# Minibinder substitutions against a DUF503 protein

The target is a DUF503 domain-containing protein from Actinomycetota.

Target sequence: MVLGLLELELHLPYCNSLKSKRKIVKSIIHKVRNRYNVSISEMDNNDLWQRTLIGISCVSKTENNVKNLFEKIEKEIFDTHLVNKIDKKISIFDSRI

Starting binder: DDDEDDDDDDDDDDDDDLEKLEAKKNHVLNVLANAPGVSKIRRKTARSALRDEFEKNEGNLEALEEILELFEKIAEKLQKEAKRAKRKQ

This is the structural model for those sequences.
Amino acid sequence: MVLGLLELELHLPYCNSLKSKRKIVKSIIHKVRNRYNVSISEMDNNDLWQRTLIGISCVSKTENNVKNLFEKIEKEIFDTHLVNKIDKKISIFDSRI
Amino acid sequence: DDDEDDDDDDDDDDDDDLEKLEAKKNHVLNVLANAPGVSKIRRKTARSALRDEFEKNEGNLEALEEILELFEKIAEKLQKEAKRAKRKQ
């Protein structure tokens, strides 16, 4: 059993208020939760309108399942054309060693 | 912090097992929340994953035990990484 963590730092080029940022981020989160069996979290304590940090996690039997799922999720997020990737970090934890 | 349930308590295993698993979950959530040197998003995301897995596997004590074992080891690894990073500074 493995846990995968995906950290995405995103740029929101068309966002011009904190209210617009929350709306865009919430929309992305709800879409991902509805389509994928993952946990998704946001950092909402940033005053920057055009930056956000999203964390996504998946528990699965295999590392390949985790990586394939994260690739699908990234494609869906960036296909919105509302956000650009600034940075991505993937961490895989296997409890068996 | 010792989550072994069988020391002197051998009755009511069904309800006691669930209560012990819930208490263990809350302990692991607290360890994850307070892991110094781990980024806020990593801590938040791991805690959300633990809560979601507990909800998905409600009523399956074996699955909940596996989930807790996984997240306990993750919490330990995260704390080890934080300690190692401090020493290198």

Every structure and every effect on binding described here comes from computation, not experiment.

## Binder helices 2 and 3

In binder helix 3, E66 grazes target M1, and F71 packs against target L3 and V59. What do E66Y and F71Y do together?

Result: Predicted binding is far weaker, and no reliable pose emerges. A hydroxyl may be unwelcome in the nonpolar surroundings of position 71, but the two effects cannot be separated. The starting design remains the parent.

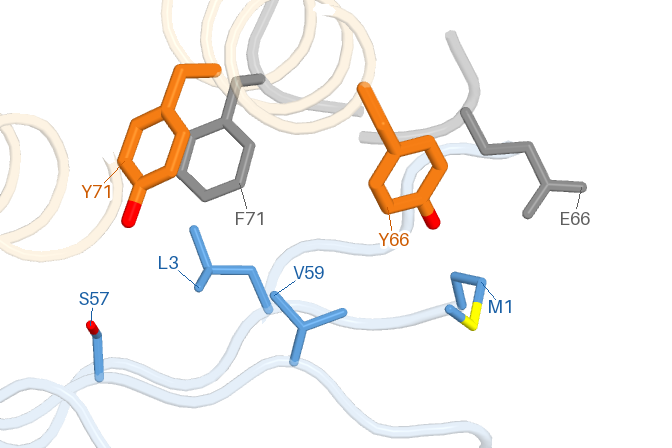
F71Y and E66Y near target M1, L3 and V59, with old side chains gray, new ones orange and target residues blue. Here and below, any dashes link polar atoms that lie close in one sampled model; the text counts only contacts that most of the models share.

K56, in binder helix 2, hydrogen-bonds to target N37, while L70, in helix 3, rests on target M1, V59 and S95. How does a K56M, L70I mutant fare?

Result: It ranks far worse and cannot be placed with confidence. Methionine lacks the amine that bonded to N37, which may contribute.

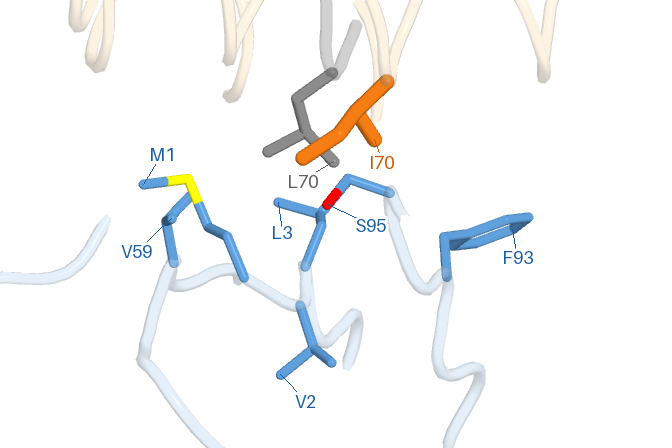
L70I near target M1, V59 and S95.

R42, in binder helix 2, lies against target E7, and E66 only brushes target M1. What follows from R42E with E66L?

Result: The pair is predicted to weaken binding greatly, leaving no dependable pose. Glutamate beside target E7 could be repelled, though E66L may share the blame.

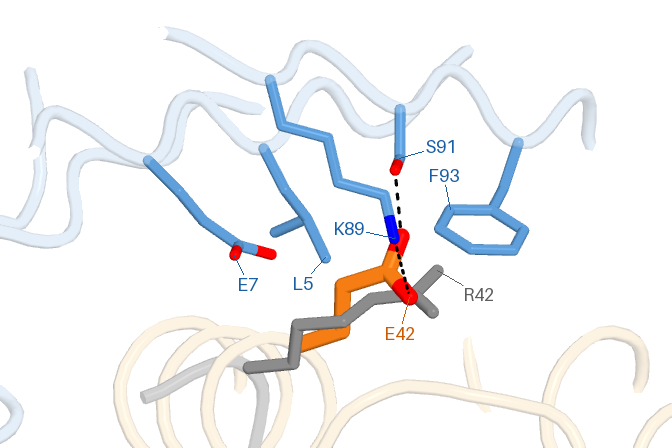
R42E near target L5, E7 and S91.

## Helix 2 and the target's strands

Binder T45 sits on target L5, G55, I56 and S57. What does T45M do?

Result: It is predicted to strengthen binding, and this mutant becomes the parent. Methionine keeps L5 and G55 and reaches target L6, E7 and M43. Its long, flexible side chain probably covers the strands better, helped by the room that glycine leaves. Some neighboring contacts loosen, while binder K77 gains a hydrogen bond to the target I97 backbone.

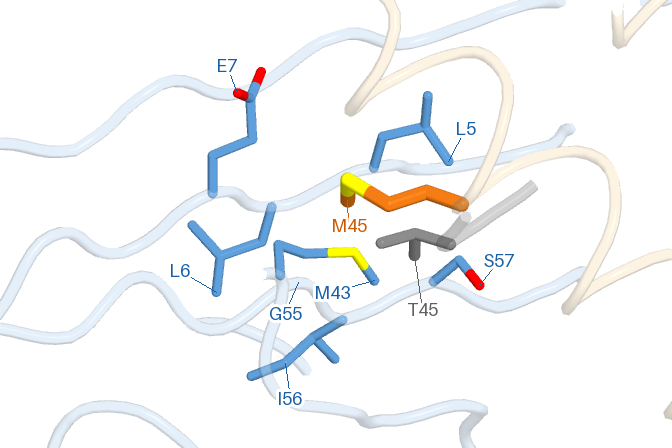
T45M near target L5, L6, E7, M43 and G55.

Binder R42 now hydrogen-bonds to target S91, and A49 barely reaches target L3, S39 and S57. How do R42M and A49K compare with the parent?

Result: Predicted binding is about the same, so neither is kept. M42 trades the hydrogen bond for packing on target L5. K49 bonds to target S39 and lies across L3, S57, C58 and V59. The cost of burying a charge may offset these new contacts.

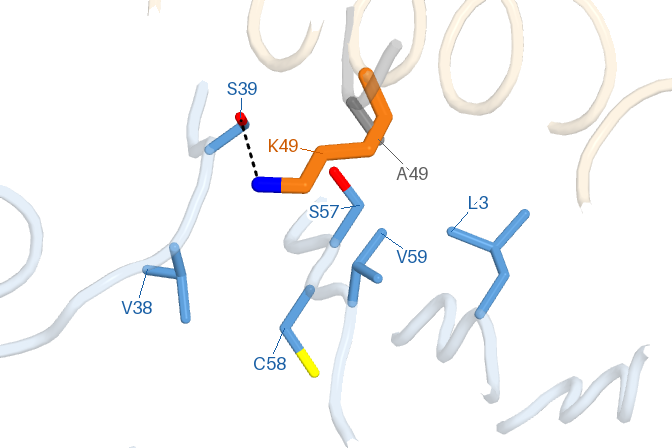
A49K near target L3, S39, S57 and V59.

Binder M45 spans target L5, L6, E7, M43 and G55. K77, in helix 3, touches target I97 and bonds to the D94 and I97 backbone. What happens with M45T and K77R?

Result: The mutant ranks worse. Threonine retreats to target G55, I56 and S57, while arginine keeps the D94 bond and packs on F93 and I97. Since T45M helped alone, reversing it is the likely cause.

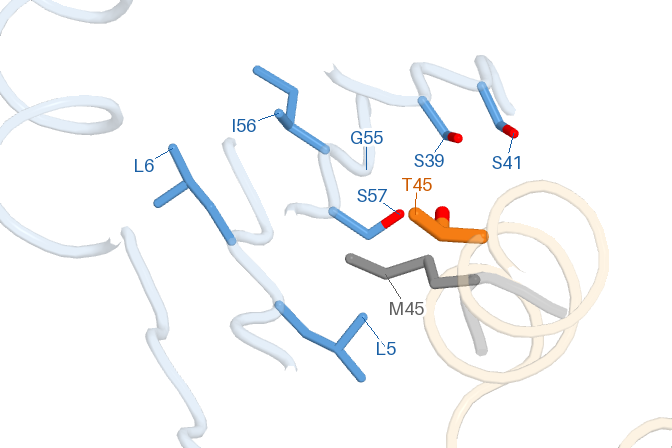
M45T near target L5, G55, I56 and S57.

Binder I41 nestles against target E7, M43 and L53. What is the effect of I41V?

Result: Predicted binding is essentially unchanged, and the parent stays. Valine touches the same residues, suggesting that isoleucine's extra carbon adds little.

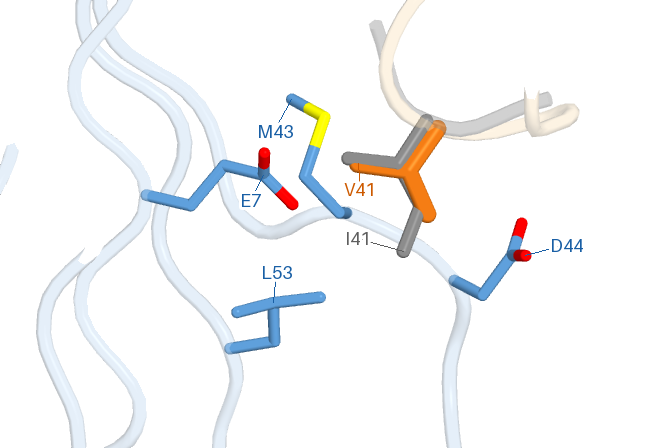
I41V near target E7, M43 and L53.

## Helix 3 and the target's N-terminus

Binder E66 skims target M1, and F71 covers target L3 and V59. What about E66Y with F71M?

Result: The combination is predicted to diminish binding sharply. Tyrosine packs on M1, but methionine holds only L3. Losing the ring's contact with V59 is a plausible cause, although E66Y is never tested alone.

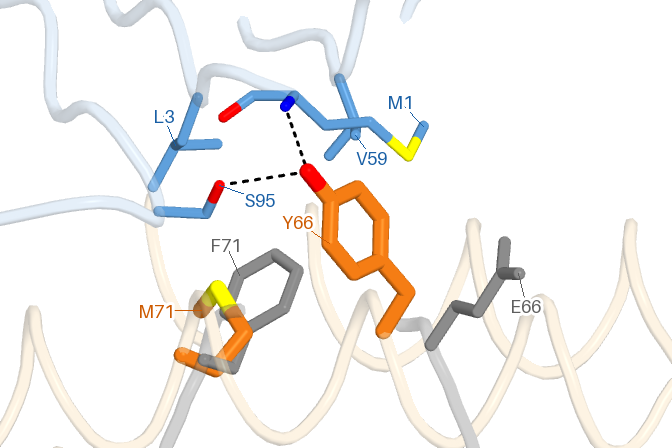
F71M and E66Y near target M1, L3 and V59.

Binder R42 bonds to target S91, and L70 contacts target M1, V59 and S95. How does R42K with L70I rank?

Result: It ranks about level with the parent and is not kept. Lysine retains the S91 bond and adds target L5 and E7, while isoleucine keeps only M1. Either L70I is tolerable here or R42K compensates. This casts some suspicion on K56M in the earlier pairing, though the parent differs.

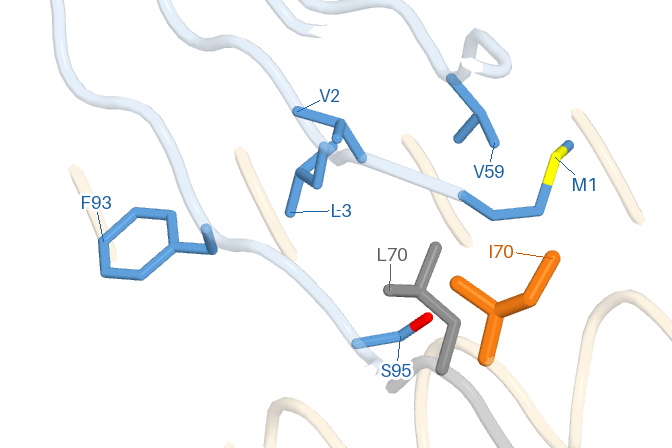
L70I near target M1, V59 and S95.

## Helix 2 around target N37 to S41

Binder S48 makes only glancing contact with target S39, and K56 hydrogen-bonds to target N37. What do S48K and K56R do?

Result: Predicted binding is stronger, and both pass into the new parent. K48 packs on target S39 and S41, despite approaching the like charge of target R33. R56 now packs against N37. Longer side chains may cover this polar patch better, but neither can be credited alone.

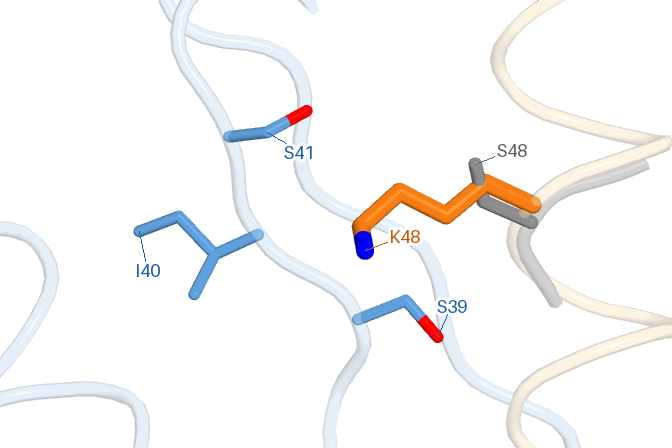
S48K near target S39, I40 and S41.

Binder E53, in helix 2, touches target V59, and I74, in helix 3, rests on target L3 and F93. What comes of E53F with I74V?

Result: The pair is predicted to boost binding greatly, and the mutant becomes the parent. F53 spreads over target N37, V38, S39, S57, C58 and V59, while V74 keeps isoleucine's partners. Binder R56 now hydrogen-bonds to N37. Replacing a charge with a broad ring on this uncharged surface probably explains much of the gain, though E53F is not isolated.

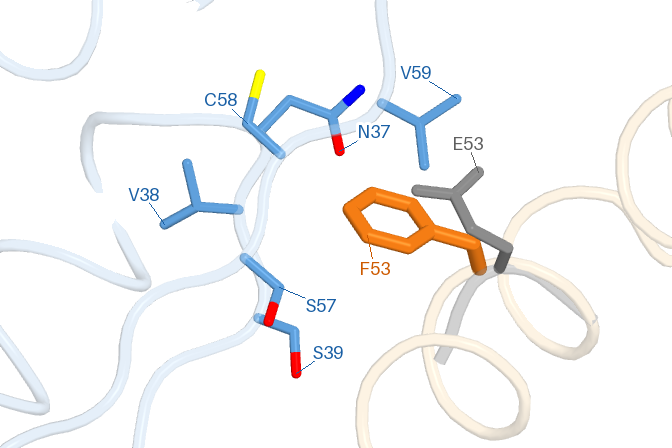
E53F near target N37, V38, S39, S57, C58 and V59.

## The nonpolar contacts of both helices

Binder M45 lies across target L5, L6, E7, M43, G55 and I56, while F71 meets target L3 and V59. How do M45H and F71V fare?

Result: The mutant ranks far worse. Histidine hydrogen-bonds to target S41 and S57 but leaves L5, L6, E7 and I56, and valine makes no lasting target contact. The new polar bonds apparently cannot repay the lost packing.

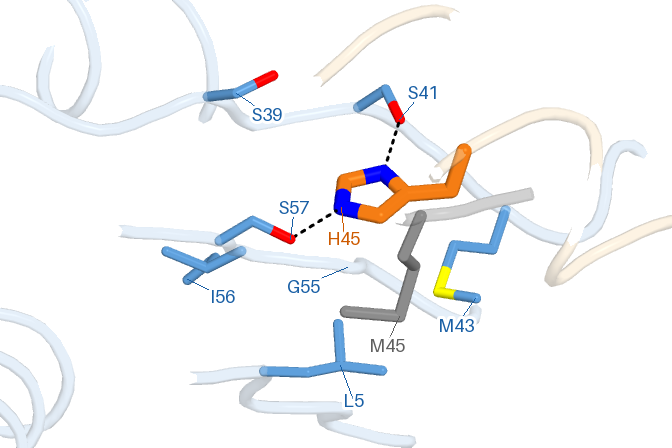
M45H near target L5, S41, M43, G55 and S57.

Binder K44, in helix 2, packs on target M43 and bonds to its backbone. L70 now touches target M1, V2, L3, V59 and S95. What do K44L and L70V do?

Result: Predicted binding is much weaker. L44 cannot make the side-chain hydrogen bond and hardly reaches M43, while the shorter V70 loses V2 and V59. Either loss could matter.

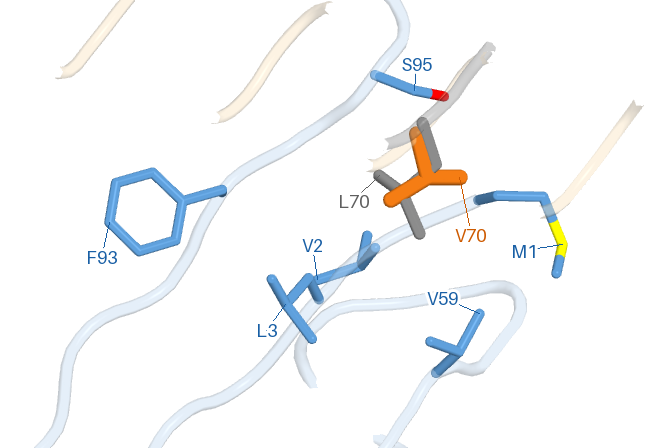
L70V near target M1, V2, L3, V59 and S95.

Binder L70 sits among target M1, V2, L3, V59 and S95. What does L70R do alone?

Result: It is predicted to weaken binding severely. Arginine retains only M1, and binder K73 and K77 lose packing on target S95 and F93, respectively. This largely nonpolar site seems poorly suited to a charged group.

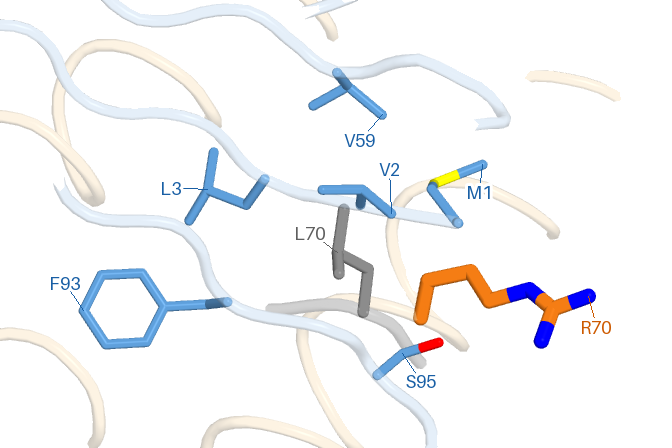
L70R near target M1, V2, L3, V59 and S95.

Binder R56 hydrogen-bonds to target N37 and the V38 backbone, and L70 occupies the site around target L3 and V59. What happens with R56K and L70K?

Result: This mutant ranks far below the parent. K56 preserves both bonds, whereas K70 touches only target M1. The resemblance to L70R points to position 70 as the likelier cause.

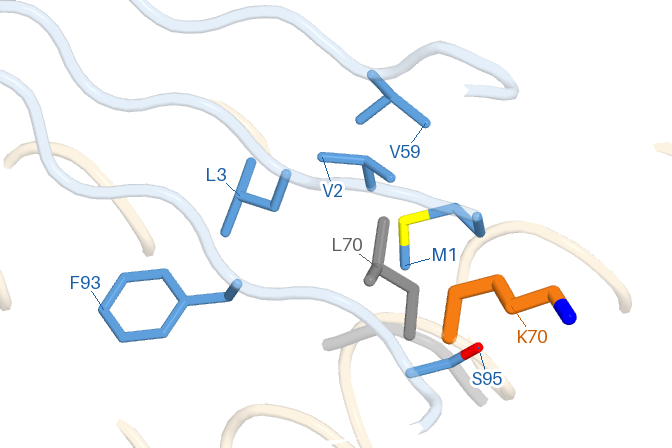
L70K near target M1, L3 and V59.

Binder M45 covers target L5 to E7, M43, G55 and I56, and F71 lies on target L3 and V59. What is the effect of M45L with F71L?

Result: Predicted binding is far weaker. L45 keeps only L5, M43 and G55, and L71 just brushes L3. Both remain nonpolar, so reach and shape appear to matter too.

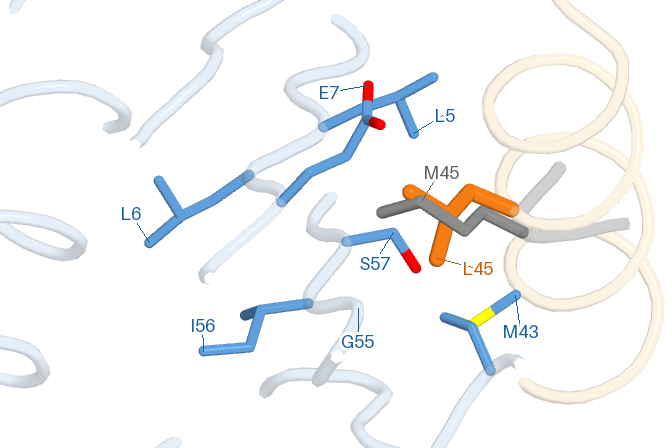
M45L near target L5, L6, E7, M43 and G55.

In binder helix 3, F71 contacts target L3 and V59, and L78 leans on target F93. How does F71M with L78V rank?

Result: It ranks much worse. Methionine again misses V59, and valine has no stable target contact. Together they probably loosen the hold of helix 3.

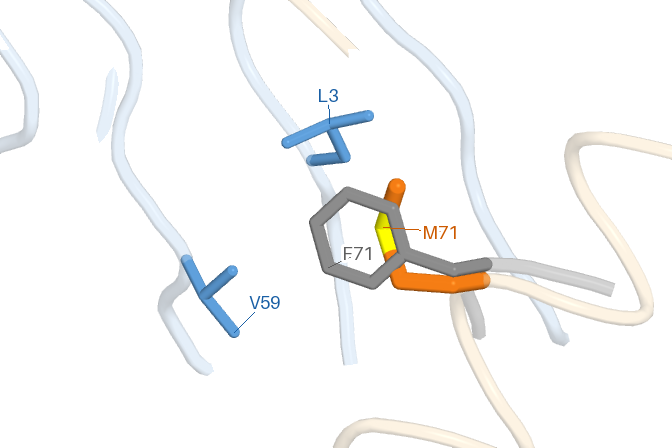
F71M near target L3 and V59.

## The interface margins and the binder's N-terminal loop

Binder I41 touches target E7, M43 and L53, while K73, in helix 3, rests on target S95. What do I41V and K73L do?

Result: They are predicted to diminish binding. Both keep their partners, so the contacts offer no explanation. I41V was neutral in an earlier parent, which tentatively implicates K73L.

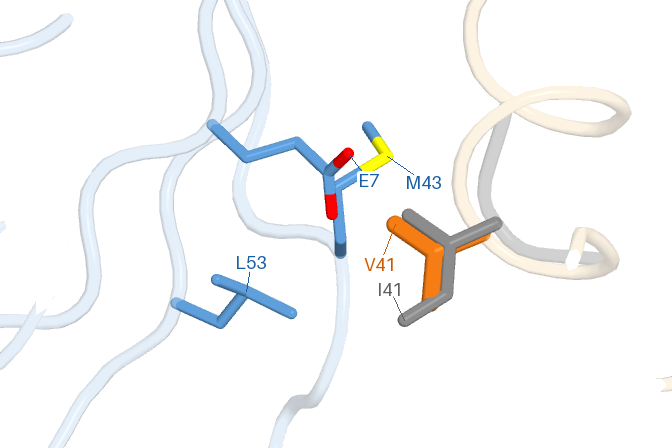
I41V near target E7, M43 and L53.

Binder D7, in the N-terminal loop, has no persistent contact with the target. What does D7E do?

Result: Predicted binding is about the same, and the parent stays. Glutamate keeps the charge and likewise makes no steady contact.

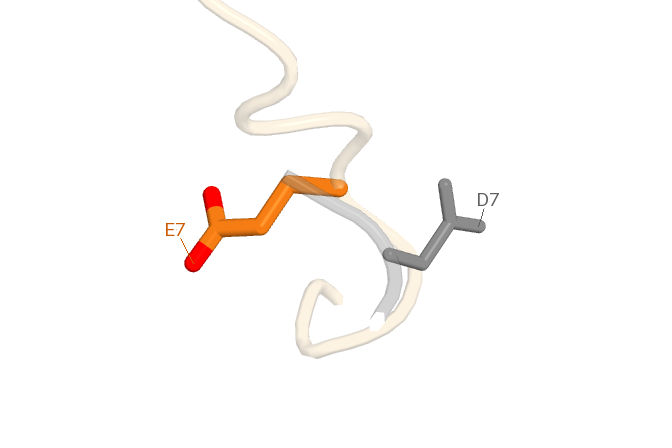
D7E, with the old binder laid onto the new pose and no target residue close enough to draw.

## The interface as a whole

The best design carries T45M, S48K, E53F, K56R and I74V. It ranks far better than the start, and its interface is predicted with confidence.

Final binder: DDDEDDDDDDDDDDDDDLEKLEAKKNHVLNVLANAPGVSKIRRKMARKALRDFFERNEGNLEALEEILELFEKVAEKLQKEAKRAKRKQ

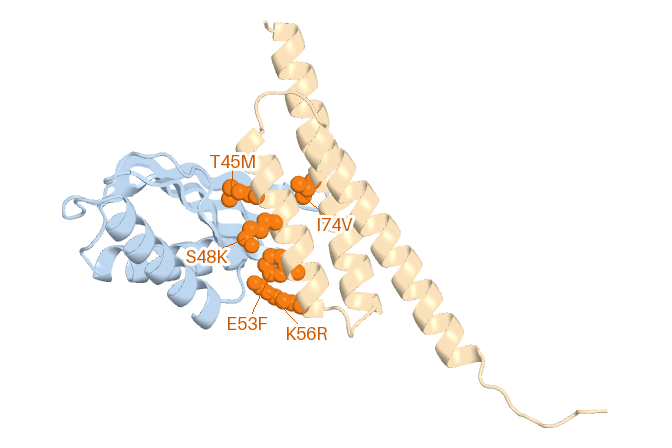
The final complex, with the target pale blue, the binder pale orange and side chains that differ from the start as orange spheres.

The predictions favor two helices laying well-fitted nonpolar side chains across the target's strands. In binder helix 2, they favor a long, flexible methionine at 45, over target L5 and G55, and an aromatic ring at 53, between target S39 and V59. In helix 3, they favor leucine at 70 and phenylalanine at 71 against target L3 and V59, with V74 and L78 on target F93. Valine appears sufficient at 41 and 74.

Around this core, the favored design keeps polar side chains: binder K44 bonds to the target M43 backbone, D52 to target S39, R56 to target N37 and V38, and K77 to the target's C-terminal backbone, while K48 packs on target S41.

The predictions argue against a positive charge at binder position 70. With less certainty, because these substitutions came in pairs, they also disfavor replacing F71, putting shorter or more polar residues at 45, placing an acid at 42, and exchanging K44, K73 or the basic residue at 56 for a nonpolar one.